The binder covers a patch of an HNH endonuclease from Planctomycetia where aromatic and aliphatic side chains lie among asparagines, acidic residues and accessible backbone groups.

Target sequence: MAKCDEGYLCDICQQPVDEIVDSDLYLRYILGEVSWEQLNTAAERHIRCNPVQAQFIVDDDFDPVEVEGDFDKRNFAPEDRKNIEDRVTRAWRRLQEVAKLGIPINEYPLDS

The starting design is an 80-residue minibinder: SSPAERRARRRLFYLAKRMVRNVKSLMKGVGDDLPESTYEMLRDLVAELRVDDPEKMEEKDALTVEELVDVVTEVIEEMQ

This is the structural model for those sequences.
Amino acid sequence: MAKCDEGYLCDICQQPVDEIVDSDLYLRYILGEVSWEQLNTAAERHIRCNPVQAQFIVDDDFDPVEVEGDFDKRNFAPEDRKNIEDRVTRAWRRLQEVAKLGIPINEYPLDS
Amino acid sequence: SSPAERRARRRLFYLAKRMVRNVKSLMKGVGDDLPESTYEMLRDLVAELRVDDPEKMEEKDALTVEELVDVVTEVIEEMQ
């Protein structure tokens, strides 16, 4: 993604999504939540601008995101929270890897 | 042109840039596994997109983006 392109603006905060490592859209593509069609037609958004999902990233290289209220991950059953954390964190780590390694985009999804 | 038309052109421009990036990445990964006619069609459709100037985007570019989405979706489904 090019840094100077205003059309890459996050739909939430209106600041550029400069790199795919920060893109909620590509994270969700890796998670299997968005299709190829949605990946190429949907608006961009920063990972941290989707805190309901970002709170499940648990990694020393990612400053924790906390959510208050009904969607707080601490309200989930412990086994469900752990399963979601494991999968979302794996997807986030894969996103960091694909950005560096030049992996073909059809190989990004965890379940591909 | 109106402000709404300019916004639509810029949105199409950035969707087209994203499409070109993603299709080129796909072709690098599986291009050798595609029928030659499919590979050539994808290459030619990508080449038709105007991704260097948002003010040059035209209605035909939206059709090309739509066609690329459809063709690539079918390619991905066949590989699964």

The binder's first helix runs from the target's Asp5 to Tyr8 segment, past Leu39 to Ala42, and on to Ile105 and Asn106. Its first and third helices both meet the target's Trp36. All structures and binding effects here, however plausible, are computed rather than measured. Each trial makes one replacement in the template, meaning the best binder so far.

## Trial 1: Tyr14Arg

What is the verdict on Tyr14Arg?

Result: Detrimental, by prediction. Tyr14, in the first helix, lies against target residues Asp5 through Tyr8. Arginine might seem suited to this acidic stretch, but the variant cannot be placed reliably on the target. The ring's packing may matter more than an added charge.

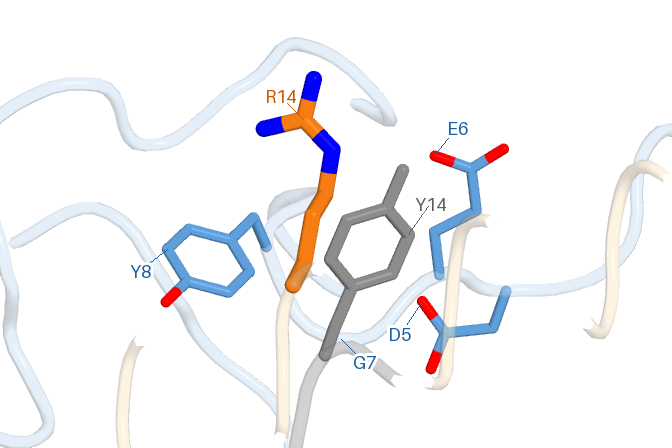
Tyr14Arg, with the old side chain gray, the new one orange, and target Asp5, Glu6, Gly7 and Tyr8 blue. These views use one predicted model apiece and draw its polar contacts as dashes; the discussion ignores those that don't recur across predictions.

## Trial 2: Gly29Asp

Does Gly29Asp weaken or strengthen binding to the target?

Result: It weakens predicted binding. Gly29, further along the first helix, only grazes the target's Pro104, and the variant's position is uncertain. A carboxylate may be hard to accommodate beside that nonpolar ring.

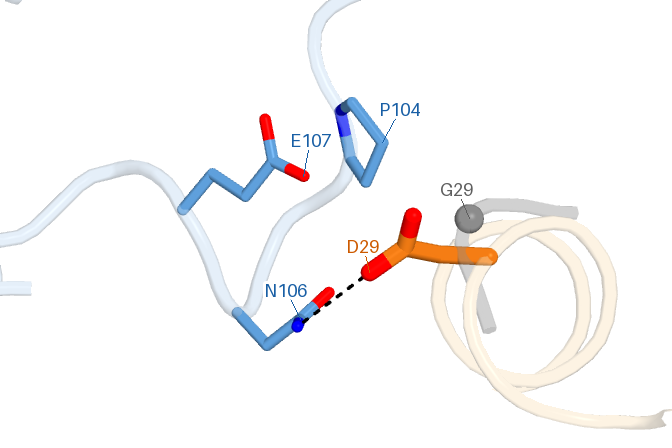
Gly29Asp beside target Pro104, Asn106 and Glu107.

## Trial 3: Arg18Ser

Would Arg18Ser hurt how this binder sticks to the target?

Result: Yes, it is predicted to hurt badly. Arg18 reaches from the first helix to hydrogen-bond with the backbone of target Leu39 and Ala42. No dependable complex emerges with serine, which is probably too short to span that distance.

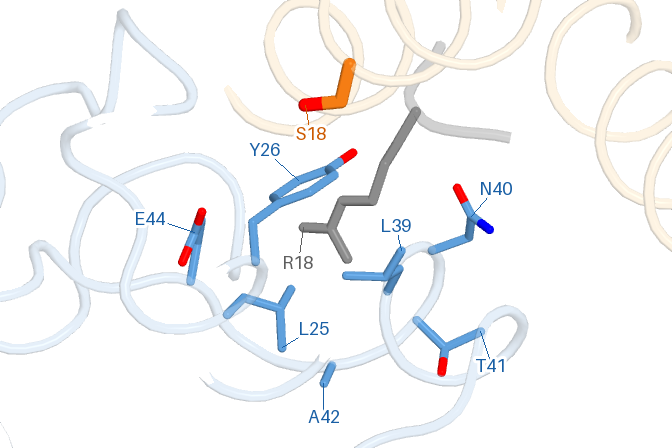
Arg18Ser with target residues including Leu39, Asn40 and Ala42.

## Trial 4: Leu15Arg

Is Leu15Arg tolerated without loss of affinity?

Result: No, predicted affinity falls. Leu15 in the first helix rests against target Thr41, whereas arginine only brushes Asn40 and Thr41. The binder's Arg11 also loses its hydrogen bond to the Thr41 backbone, suggesting that leucine's compact packing helps seat its neighbor.

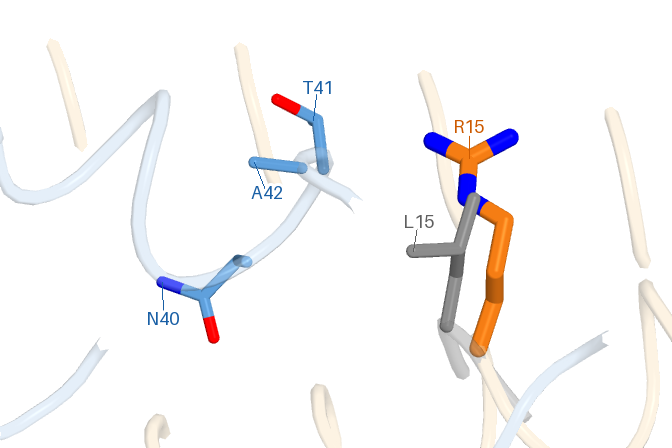
Leu15Arg beside target Asn40, Thr41 and Ala42.

## Trial 5: Val23Arg

What is the verdict on Val23Arg?

Result: Strongly detrimental in the prediction. Val23, in the first helix, has no steady target contact in this template, and the variant has no reliable placement, so contacts do not explain the loss. A long, charged side chain may disturb helix packing near target Trp36.

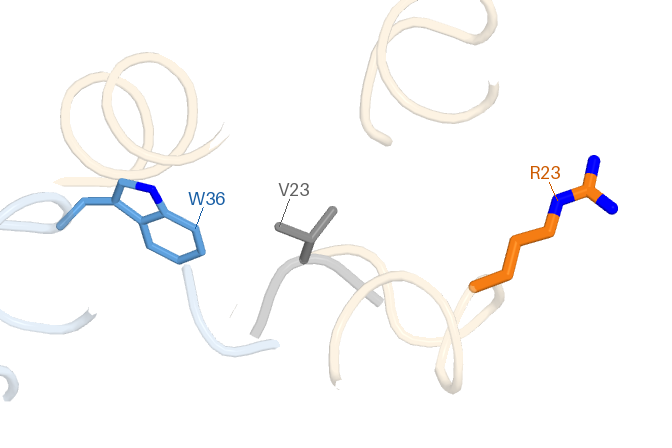
Val23Arg laid onto the template's pose, with target Trp36.

## Trial 6: Leu26Ile

Does Leu26Ile weaken or strengthen binding?

Result: It weakens modelled binding. Leu26 in the first helix nestles against target Ile105 and Asn106, while the isoleucine variant's contacts are unresolved. Both side chains are hydrophobic and equal in size, so branching nearer the backbone probably spoils the fit.

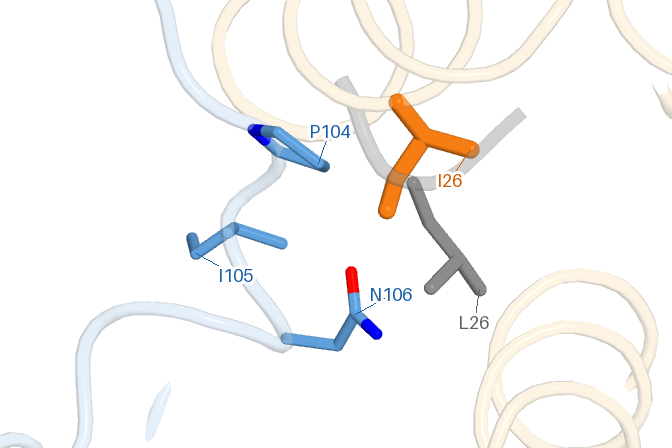
Leu26Ile beside target Pro104, Ile105 and Asn106.

## Trial 7: Arg18Pro

Would Arg18Pro hurt the binder's hold on the target?

Result: Yes, a large loss is predicted. No trustworthy bound arrangement emerges. Proline cannot donate arginine's hydrogen bonds to target Leu39 and Ala42, and it may also kink the first helix. Since serine fares badly too, losing arginine may be explanation enough.

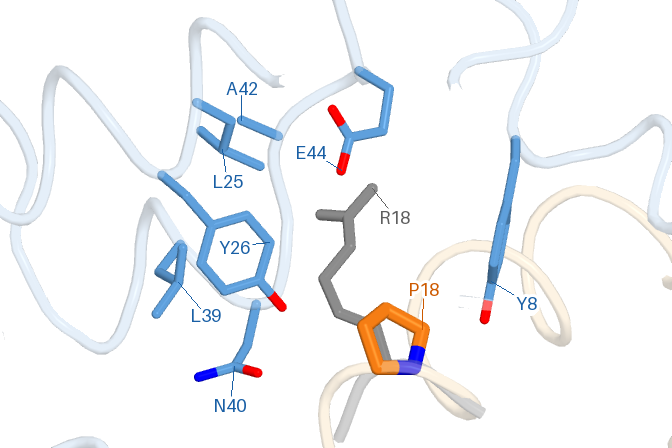
Arg18Pro laid onto the template's pose, with target residues including Leu39 and Ala42.

## Trial 8: Met19His

Is Met19His tolerated without loss of affinity?

Result: No, computed affinity drops sharply. Met19 in the first helix fits against target Trp36 and Asn40, and with histidine the binding geometry becomes uncertain. A rigid, polar ring presumably cannot mold itself to the tryptophan as flexible methionine does.

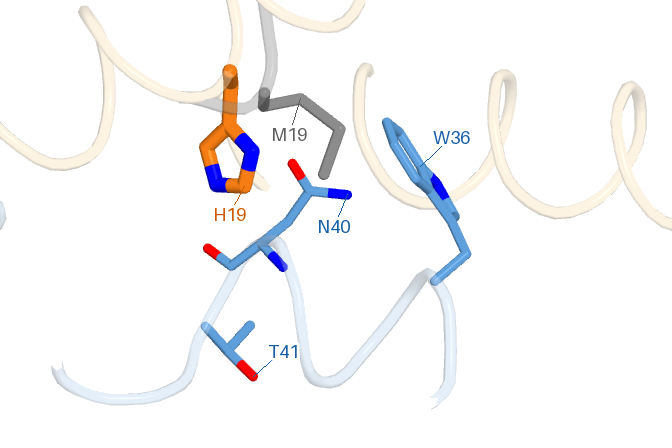
Met19His beside target Trp36, Asn40 and Thr41.

## Trial 9: Ser25His

What is the verdict on Ser25His?

Result: Detrimental, as modelled. Ser25 in the first helix lightly touches target Ile103, Pro104 and Ile105. The variant cannot be positioned with confidence, perhaps because a ring crowds this close approach. The starting design remains the template.

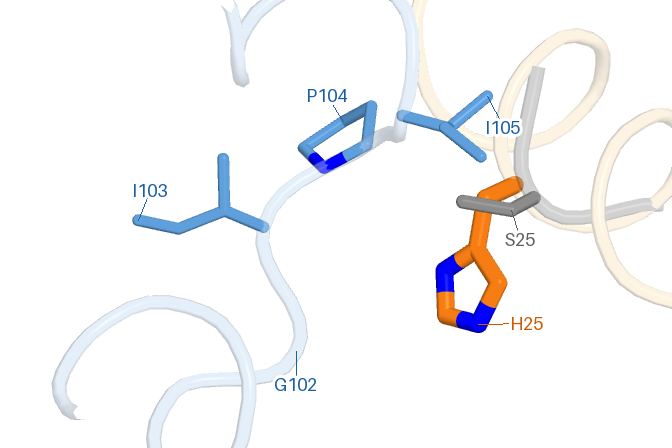
Ser25His laid onto the template's pose, with target Gly102 through Ile105.

## Trial 10: Val30Ile

Does Val30Ile weaken or strengthen binding?

Result: It strengthens predicted binding. Val30, late in the first helix, scarcely reaches target Asn106, while isoleucine packs against it. The extra carbon appears to close a small gap while keeping the branched, nonpolar character. Val30Ile joins the template.

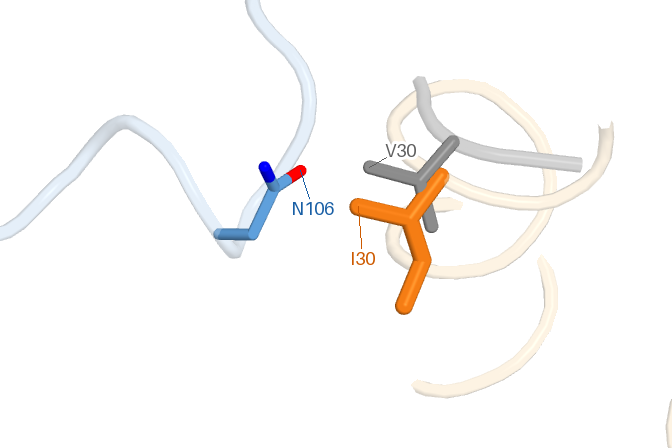
Val30Ile beside target Asn106.

## Trial 11: Tyr14Arg

With Ile30 in place, would Tyr14Arg hurt how the binder sticks?

Result: Yes, it is predicted to hurt greatly. In this template, Tyr14 lies against target Glu6, Gly7 and Tyr8 and hydrogen-bonds to the Glu6 backbone. Arginine shifts the packing to Gly7, Tyr8 and Leu9 and bonds to the Gly7 backbone, while the binder's Lys17 gains a backbone hydrogen bond with target Tyr8. These contacts do not by themselves explain the drop, but a flat ring may cover this segment better than a flexible chain.

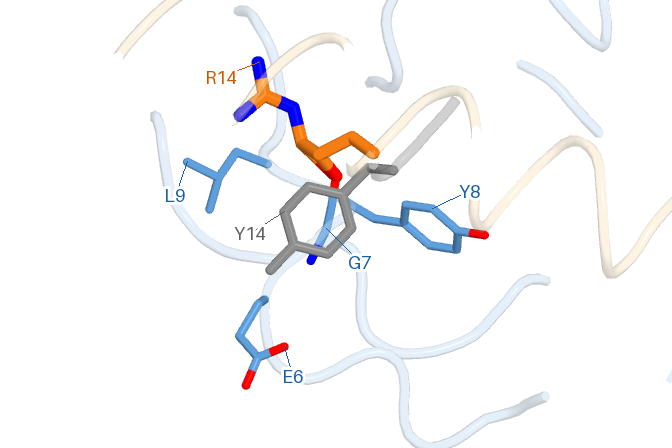
Tyr14Arg beside target Glu6, Gly7, Tyr8 and Leu9.

## Trial 12: Asp33Lys

Is Asp33Lys tolerated without loss of affinity?

Result: Yes, and predicted affinity even improves. Neither residue makes steady contact with the target, although the binder's Val23 now settles against target Trp36. The benefit is presumably indirect: positive charge may suit the C-terminal end of the first helix, or the target's overall acidity. Asp33Lys is carried forward with Val30Ile.

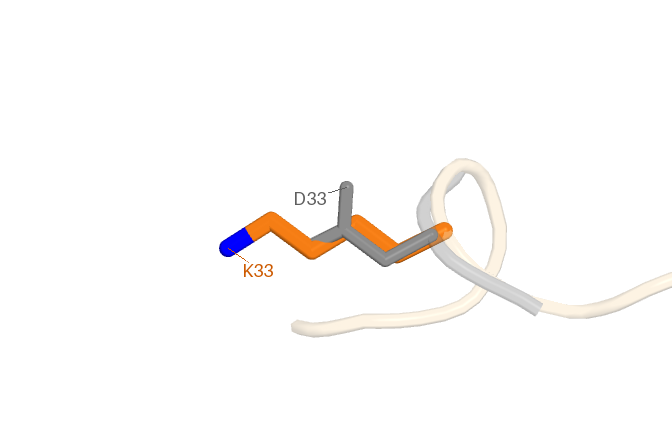
Asp33Lys, with no target residue close enough to be drawn.

## Trial 13: Tyr14Ser

What is the verdict on Tyr14Ser?

Result: Highly detrimental to computed binding. Tyr14 here rests on target Gly7 and Tyr8, with a backbone hydrogen bond to Tyr8. Serine still touches both and hydrogen-bonds to their backbones and to Asp5, while the binder's Arg10 and Phe13 gain packing against target Glu6 and Asp5, respectively. The added contacts leave the loss unexplained, though it again suggests that the ring's broad surface is hard to replace.

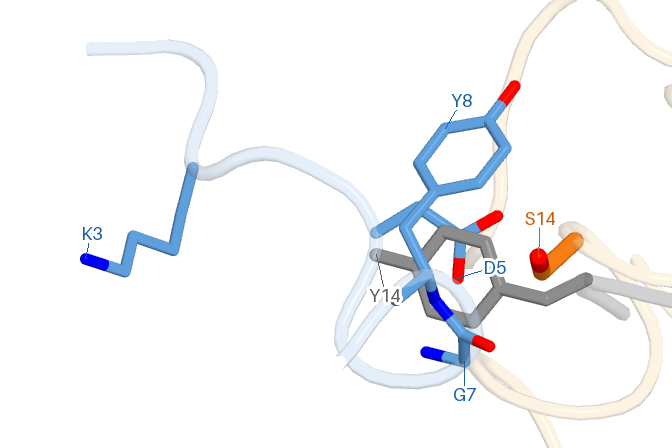
Tyr14Ser beside target Lys3, Asp5, Gly7 and Tyr8.

## Trial 14: Ile76Val

Does Ile76Val weaken or strengthen binding?

Result: It is expected to weaken binding. Both side chains reach target Trp36 from the third helix. With valine, however, the binder's Val23 loses its contact with Trp36, while its Val69 gains one with target Thr41. Removing a carbon probably loosens the enclosure around the tryptophan.

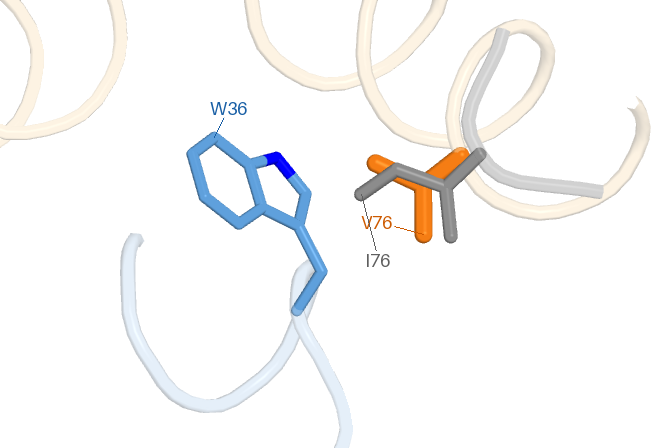
Ile76Val beside target Trp36.

## Trial 15: Val72Trp

Would Val72Trp hurt how the binder sticks to the target?

Result: Yes, severely, according to the prediction. Val72 in the third helix already sits against target Trp36. The variant finds no convincing bound position, most likely because a second bulky indole has no room there.

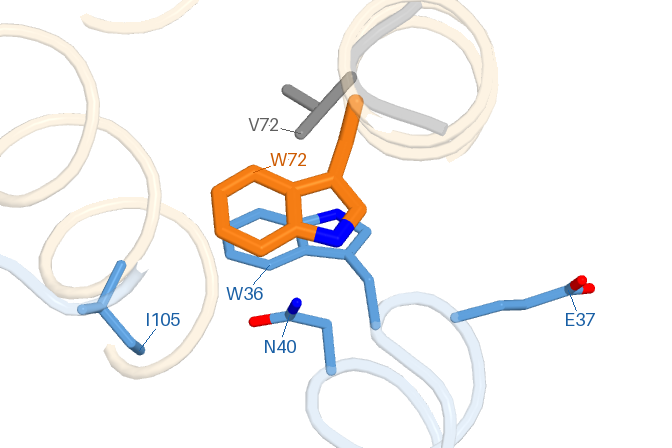
Val72Trp laid onto the template's pose, with target Trp36, Glu37, Asn40 and Ile105.

## Trial 16: Arg18Val

Is Arg18Val tolerated without loss of affinity?

Result: No, much of the predicted affinity is lost. In this template, Arg18 bonds to the backbone of target Leu39 and Ala42, and also meets Tyr8 through packing and a backbone hydrogen bond. Valine leaves the complex poorly defined. Like serine and proline, it lacks the reach and the guanidinium group that this site seems to need.

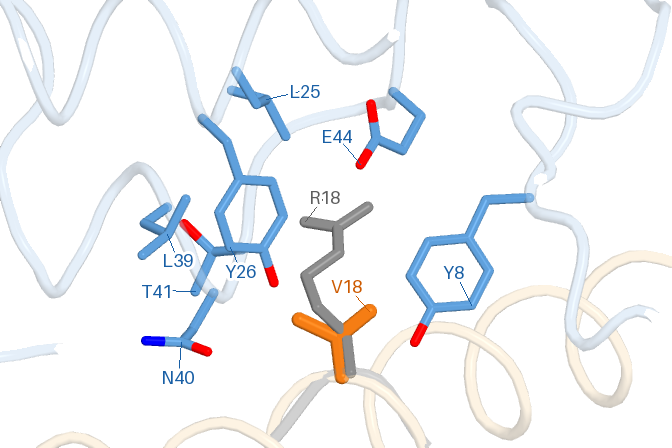
Arg18Val laid onto the template's pose, with target residues including Tyr8, Leu39 and Asn40.

## Trial 17: Val72Ser

What is the verdict on Val72Ser?

Result: Strongly beneficial, by prediction. Serine keeps valine's contact with target Trp36 and adds a hydrogen bond to it. The binder's Met19 gains packing against Trp36 relative to the template, while Val23 loses it. Tryptophan's ring carries an NH group, and a small hydroxyl partner plausibly satisfies it without crowding. Val72Ser is kept.

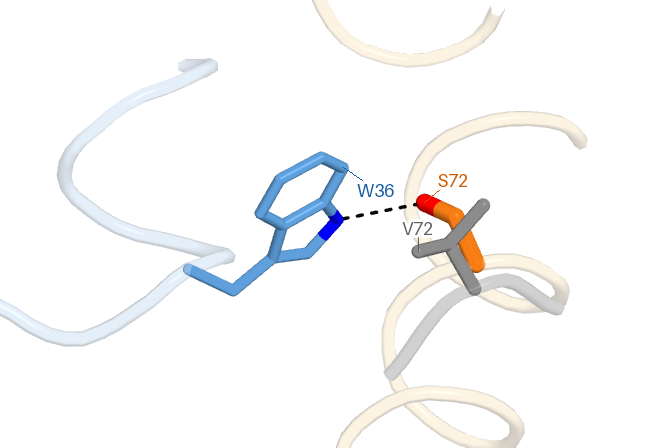
Val72Ser beside target Trp36.

## What the target wants

The best design overall combines Val30Ile, Asp33Lys and Val72Ser. It ranks far above the start in predicted binding, and its interface is modelled with confidence.

Final sequence: SSPAERRARRRLFYLAKRMVRNVKSLMKGIGDKLPESTYEMLRDLVAELRVDDPEKMEEKDALTVEELVDVSTEVIEEMQ

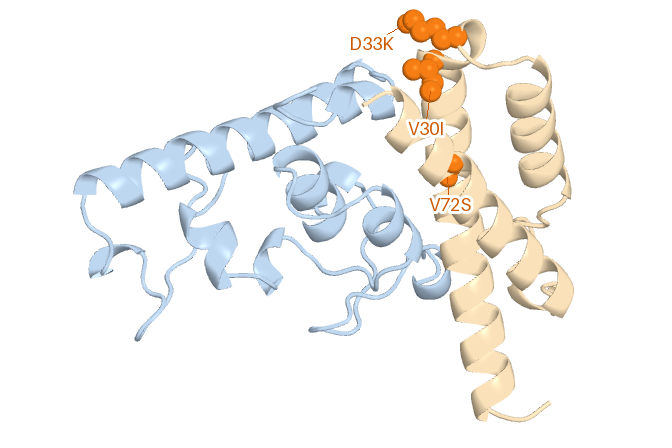
The whole final complex, with the target pale blue, the binder pale orange and the side chains that differ from the start as orange spheres.

Along the binder's first helix, the predictions favor an aromatic Tyr14 over target Gly7 and Tyr8, a nonpolar Leu15 against Thr41, and the long Arg18 bonding to the backbone of Leu39 and Ala42. The binder's Asn22 hydrogen-bonds to target Tyr26 and Asn40, though no trial tests it. Facing target Ile105 and Asn106, the preference is for a small Ser25, which in the final design bonds to the Ile105 backbone, followed by leucine at 26 and isoleucine at 30. Lysine is favored over aspartate at 33, apparently indirectly.

Around target Trp36, the predictions favor a hydrophobic enclosure from the binder's Met19, Leu26 and Ile76, completed by a small hydrogen-bonding side chain at 72. They argue against bulky rings at 25 and 72, arginine at 15 and 23, histidine at 19, aspartate at 29, and giving up Tyr14 or Arg18. Even conservative replacements at 26 and 76 lower predicted binding, so the shape of a side chain appears to matter along with its chemistry.